# Shaping a minibinder against an HI0074 family protein

The target was a nucleotidyltransferase substrate-binding protein of the HI0074 family, from Pseudomonadota, possibly a single domain of it.

Target sequence: MSKINLKLEKFHKTFMTLEDIYLKPTTEDRAYIDATIQRFEFTFELAWKFLKEYFSQKGTVLHYPKEVIKEAFVAAIINDESLWIYMLTDRNMTSHTYDKKLADEIYNRIRNYVPELKKLLNIIDLKI

Starting binder: LKELIERQMYRFRQINRAIFERIVDKDDDDDDDNSEETDIQLDALLDMTEFYWNFFFPLYRAAQ

The site was mostly helical. On the target, Lys3, Lys7, Lys10 and Lys13 formed a basic strip, Phe42 and Leu46 offered a nonpolar patch, and Asp34, Gln38 and Glu41 made a polar, acidic surface. The binder had 64 residues, with two helices joined by an aspartate-rich loop.

All structures and binding effects described here were inferred by computation, not observed. Each mutant was made from the best binder so far, called the template, and compared with it.

## The second helix and its target contacts

L42R + R61E scored far below the template. No reliable complex could be modelled. Binder Leu42 had rested against target Lys10 and Thr14, while Arg61 only grazed target Thr26 and Asp29. Arginine beside a lysine and glutamate near an aspartate could both have caused repulsion.

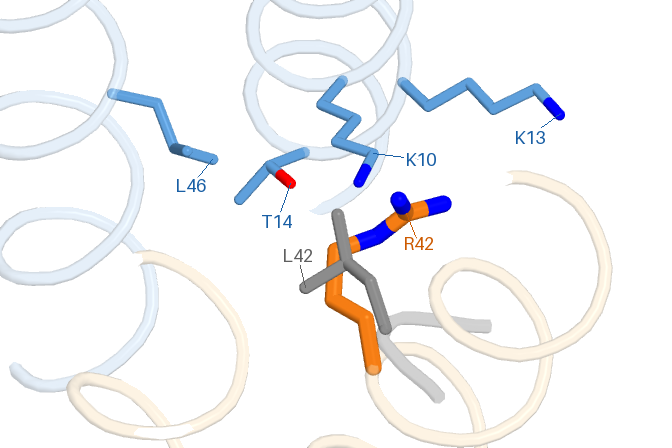
L42R near target Lys10, Lys13, Thr14 and Leu46, with the old side chain gray, the new one orange and target residues blue. Dashes in these pictures mark polar contacts in a single prediction; the description keeps to bonds found in a majority of the models.

D39P + R61Y was predicted to bind much worse. Binder Asp39 had formed a salt bridge with target Lys13, whereas proline merely brushed target Leu6, and Tyr61 hardly reached the target. Binder Asp27 also lost its bridge to target Lys7. Proline lacks a backbone NH and may have distorted the second helix.

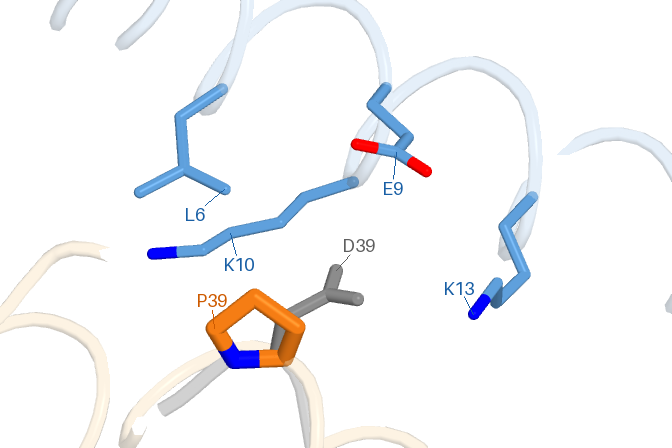
D39P with target Leu6, Glu9, Lys10 and Lys13.

L45K + Y60F was predicted to weaken binding severely. The model gave no dependable placement. Binder Leu45 had lain against target Phe42, and Tyr60 against target Asp29 and Arg30. Putting a charge against the phenylalanine ring seemed more costly than removing a hydroxyl, though neither change was tested alone.

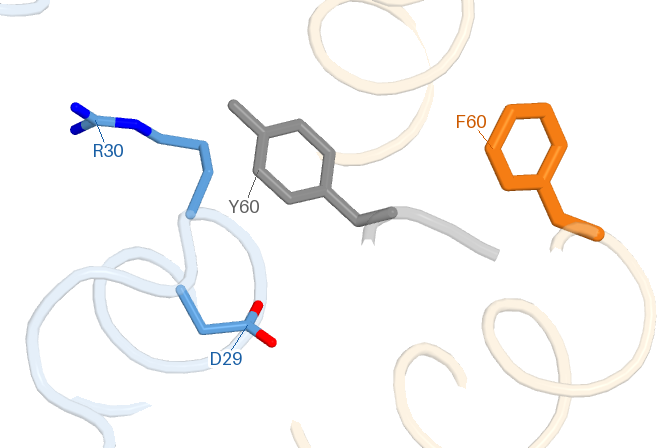
Y60F, overlaid on the template's pose, with target Asp29 and Arg30.

## The first helix and the polar surface

Y10F + F20I scored below the template. Binder Phe10 kept the tyrosine's contact with target Tyr98 and added Thr97. Binder Phe20, however, had spanned target Phe42, Glu45 and Leu46, and isoleucine reached only Phe42. The shorter, branched side chain probably covered this patch less well.

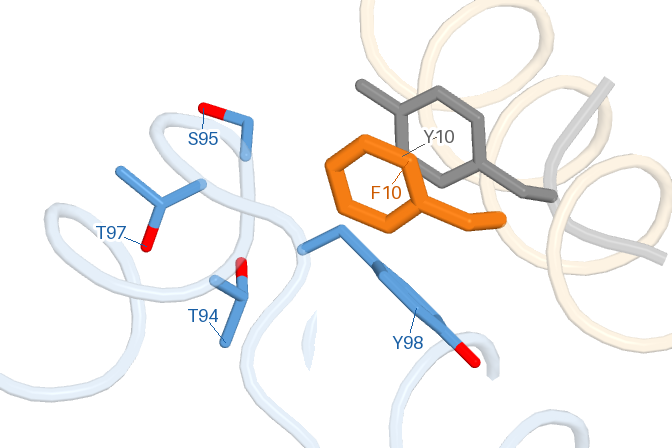
Y10F beside target Thr94, Ser95, Thr97 and Tyr98.

R13K + D39S scored about level with the template and was not kept. Lysine preserved binder Arg13's salt bridge with target Asp34 and the backbone hydrogen bond involving Gln38, losing the bond to Thr97. Binder Ser39 gave up the bridge to target Lys13 but also removed a negative charge near target Glu9, perhaps an even exchange.

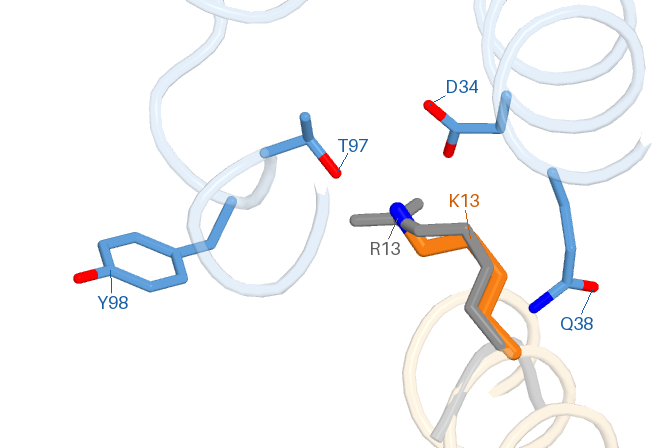
R13K with target Asp34, Gln38, Thr97 and Tyr98.

## The middle of the interface

L46Y + E50Q was predicted to bind far worse. Binder Leu46 had fitted against target Lys13, Thr14 and Thr17; tyrosine engaged only Thr14, albeit with a hydrogen bond. Binder Gln50 lost the glutamate's salt bridge with target Arg39 and found no lasting partner. The large ring may have been a poor fit for the leucine's space.

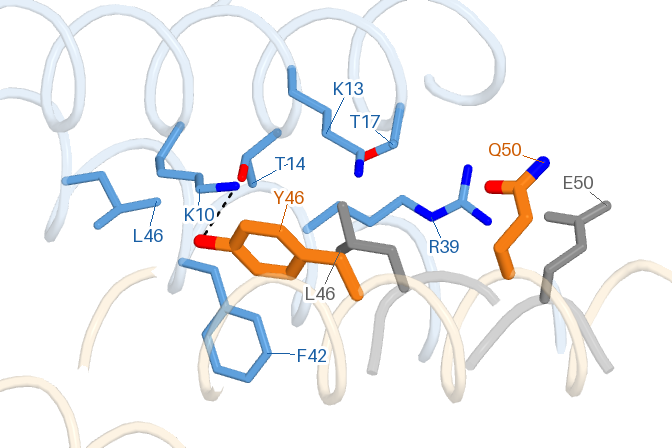
L46Y + E50Q among target Lys13, Thr14, Thr17, Arg39 and Phe42.

N16H + F20A also scored far below the template. Its position on the target was uncertain. Binder Asn16 had hydrogen-bonded to target Gln38, a bond that histidine might not reproduce. Alanine at binder position 20 removed the ring that had covered target Phe42 and Leu46, plausibly leaving a gap.

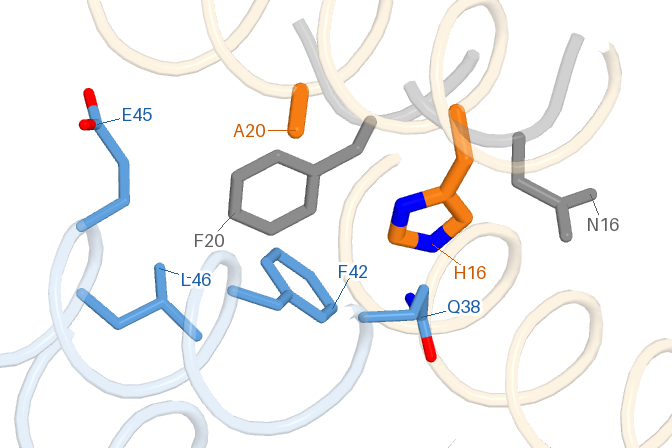
N16H + F20A with target Gln38, Phe42, Glu45 and Leu46.

S35N + E50L left predicted binding essentially unchanged, and the template stayed. Binder Asn35 retained contact with target Leu6 but lost a backbone hydrogen bond with Lys10. Binder Leu50 traded the bridge to target Arg39 for contact with Ala31, Tyr32 and Ala35. Nonpolar burial may have compensated here in a way that glutamine could not.

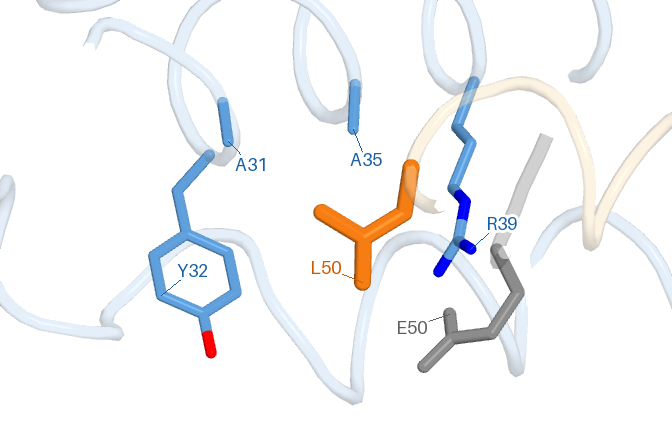
E50L beside target Ala31, Tyr32, Ala35 and Arg39.

## The ends of the helices

N54D + F57A was predicted to strengthen binding and became the template. Binder position 54 had no steady target partner before or after. Binder Phe57 had leaned on target Asp29, whereas alanine just skimmed Ala31, and binder Tyr52 gained contact with target Ala35. Removing a bulky ring beside a carboxylate may have eased the fit, but the contacts did not clearly explain the gain.

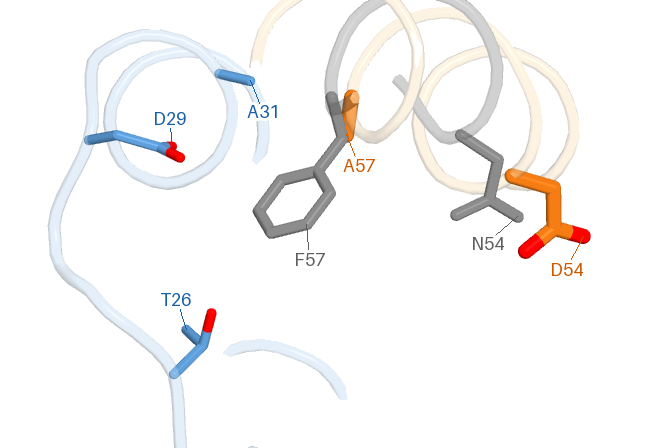
N54D + F57A with target Thr26, Asp29 and Ala31.

V24D + D39W scored far below this new template. Binder Val24 had touched target Glu45 and Lys49; aspartate bridged to Lys49 but sat close to the like-charged Glu45. Binder Trp39 spread over target Glu9, Lys10 and Lys13 without the former salt bridge. Since serine had been tolerated there, bulk at 39 or repulsion at 24 seemed likelier causes than that lost bridge.

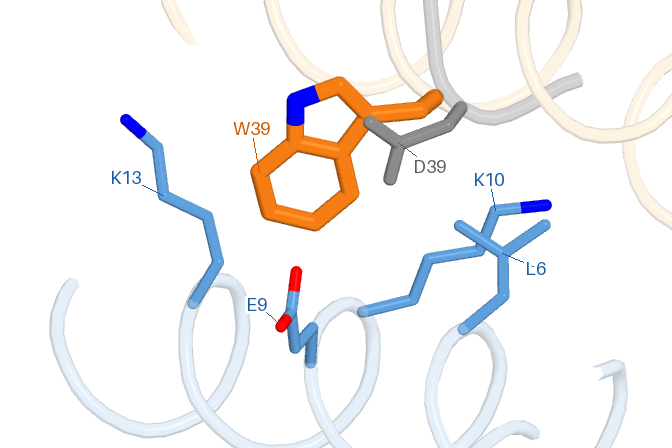
D39W against target Leu6, Glu9, Lys10 and Lys13.

M9Q + R61L was predicted to weaken binding sharply. Binder Met9 had nestled against target Ala31, which the more polar glutamine scarcely met. In this template, binder Arg61 formed a salt bridge with target Asp29, and leucine kept the contact without the charge pairing. Binder Asp27 also lost its hold on target Lys10.

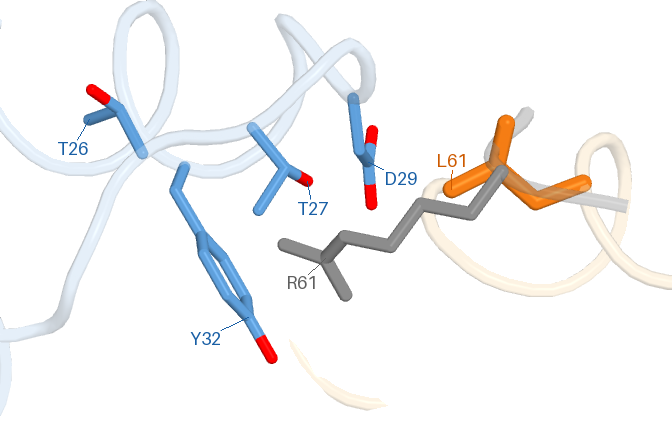
R61L near target Thr26, Thr27, Asp29 and Tyr32.

## Around the target's Phe42

E36M + L45M was predicted to bind worse. Binder Glu36 had only brushed target Leu6, and its replacement made no steady contact. Binder Met45 met target Phe42 just as leucine had. The contacts left the decline unexplained, although methionine's greater flexibility might have contributed.

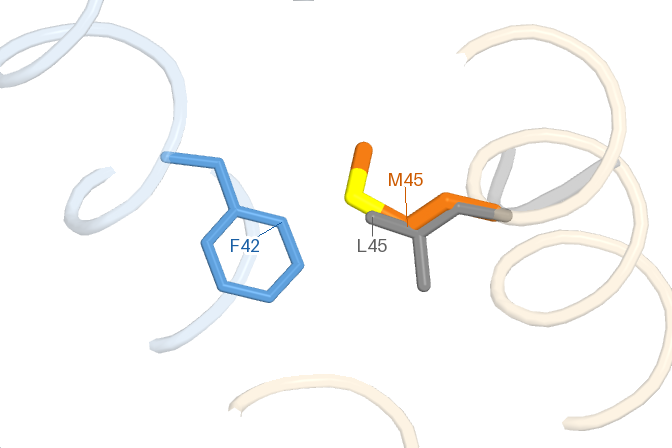
L45M beside target Phe42.

F20T + S35I scored far below the template. No trustworthy binding arrangement emerged. Binder Ser35 had made a backbone hydrogen bond with target Lys10, which a branched residue could have disturbed. Threonine was small and polar for the patch under binder Phe20, and its result matched the pattern seen with isoleucine and alanine.

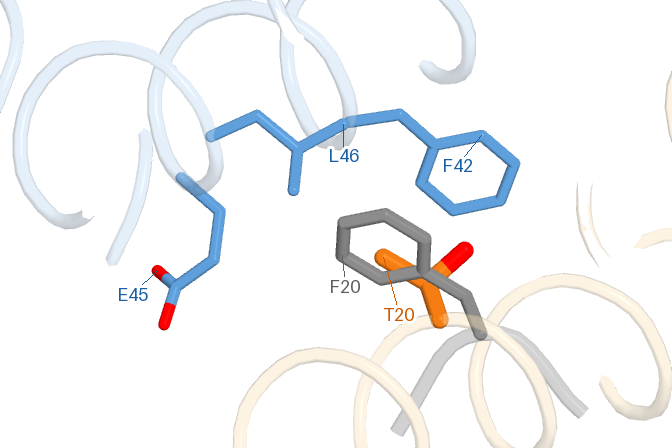
F20T, overlaid on the template's pose, with target Phe42, Glu45 and Leu46.

R17H + S35Y was predicted to weaken binding. Binder Arg17 had bridged to target Glu41 and hydrogen-bonded to the backbone of Thr94. The shorter, mostly neutral histidine kept only a hydrogen bond to Glu41. Binder Tyr35 exchanged the bond with target Lys10 for contacts with Lys3 and Leu6, which apparently did not make up the losses.

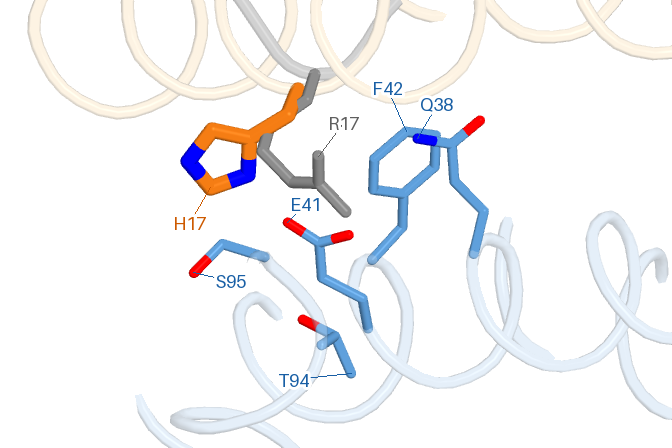
R17H with target Gln38, Glu41, Phe42, Thr94 and Ser95.

## Charged and polar contacts across the site

N16R + D43N was predicted to bind much worse. Binder Asn16 touched the target only lightly in this template, while arginine gained a salt bridge with target Asp34 and a hydrogen bond to Gln38. Binder Asn43 reduced the aspartate's bridge with target Lys13 to a hydrogen bond, and binder Glu50 lost its bridge to target Arg39. Weaker pairing with these basic residues may have outweighed the additions.

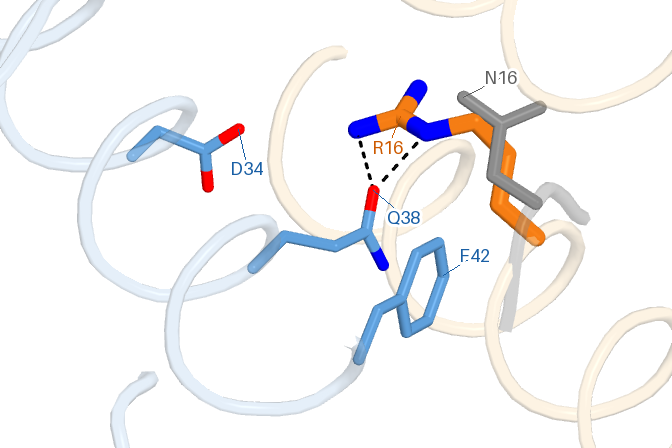
N16R near target Asp34, Gln38 and Phe42.

D27S + S35N scored below the template. Binder Asp27 had formed salt bridges with target Lys7 and Lys10, both of which serine hardly reached. Binder Asn35 touched target Leu6 in place of the bond with Lys10. Because S35N had appeared in a neutral mutant, the missing carboxylate was the likelier cause.

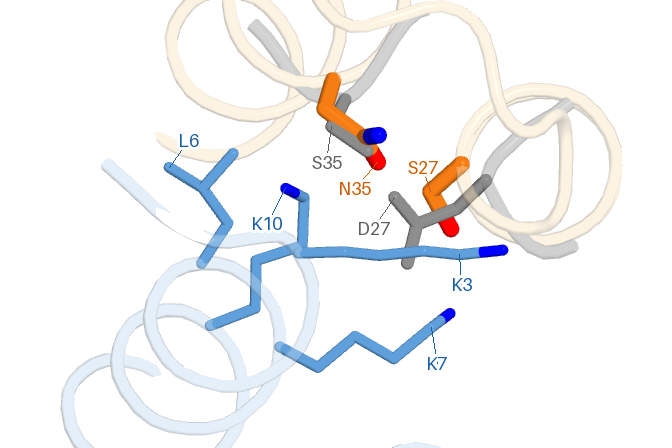
D27S + S35N with target Lys3, Leu6, Lys7 and Lys10.

D30G + Y60E scored above the template and replaced it. Binder Gly30 surrendered the loop's salt bridge with target Lys3. Binder Glu60 kept the tyrosine's contact with target Arg30 and added hydrogen bonds to the backbone of Arg30 and Ala31. Carboxylates suit the free NH groups at the start of a helix, a plausible source of the gain, though glycine may also have relaxed the crowded acidic loop.

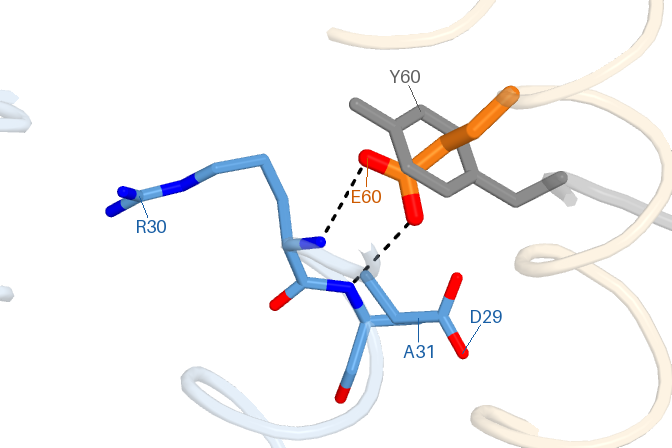
Y60E beside target Asp29, Arg30 and Ala31.

N16T + R17S was predicted to bind far worse. Binder Thr16 preserved a hydrogen bond to target Gln38. Binder Ser17 bonded to target Gln38 and Glu41 but lost arginine's salt bridge and its reach to Thr94 and Ser95. Binder Glu21 now lay near target Glu41 and Glu45, suggesting repulsion that the missing positive charge could no longer offset.

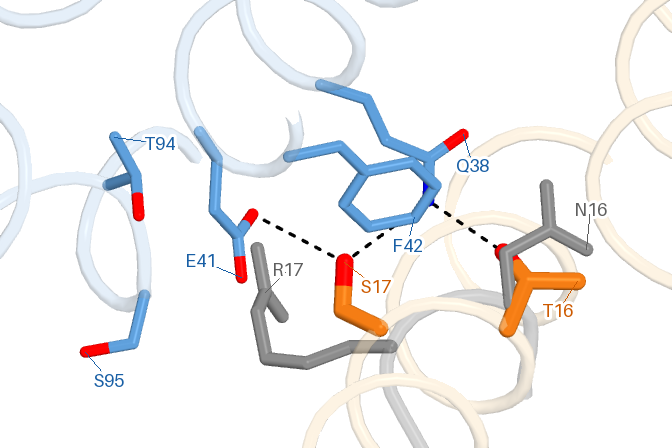
N16T + R17S with target Gln38, Glu41, Phe42, Thr94 and Ser95.

## What this target wants from a binder

The best design carried D30G + N54D + F57A + Y60E. It scored far above the starting binder, and its interface was modelled with confidence.

Final binder: LKELIERQMYRFRQINRAIFERIVDKDDDGDDDNSEETDIQLDALLDMTEFYWDFFAPLERAAQ

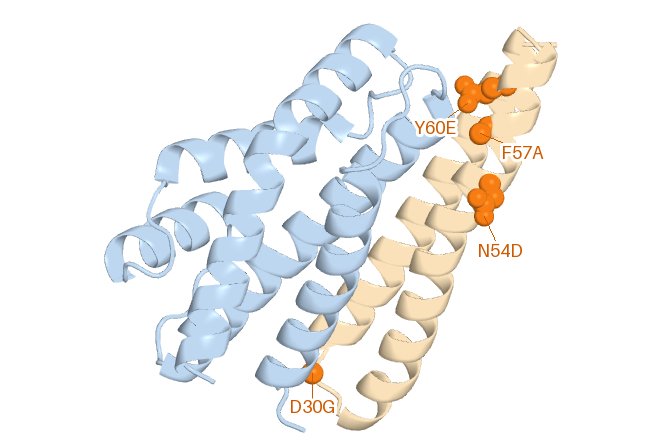
The final complex, with the target pale blue, the binder pale orange and side chains that differ from the start as orange spheres.

Changes always came in pairs, so preferences at single positions remained inferences. The predictions favored a nonpolar center: a broad aromatic at binder position 20 over target Phe42 and Leu46, leucine at 45 against target Phe42, and leucines at 42 and 46 along the target's first helix.

Around that center, they favored complementary charges. These were a long, basic Arg17 facing target Glu41, arginine or lysine at 13 facing target Asp34, Arg61 near target Asp29, and carboxylates at 27 and 43 facing the target's lysine strip. Toward the binder's C-terminus, they favored a small residue at 57 and glutamate at 60 to meet the backbone of target Arg30 and Ala31. The salt bridges from binder positions 30, 39 and 50 appeared replaceable.

The predictions argued against shrinking binder Phe20 or Arg17, putting positive charges at 42 or 45, placing aspartate at 24 beside target Glu45, and introducing proline at 39 or large rings at 39 or 46.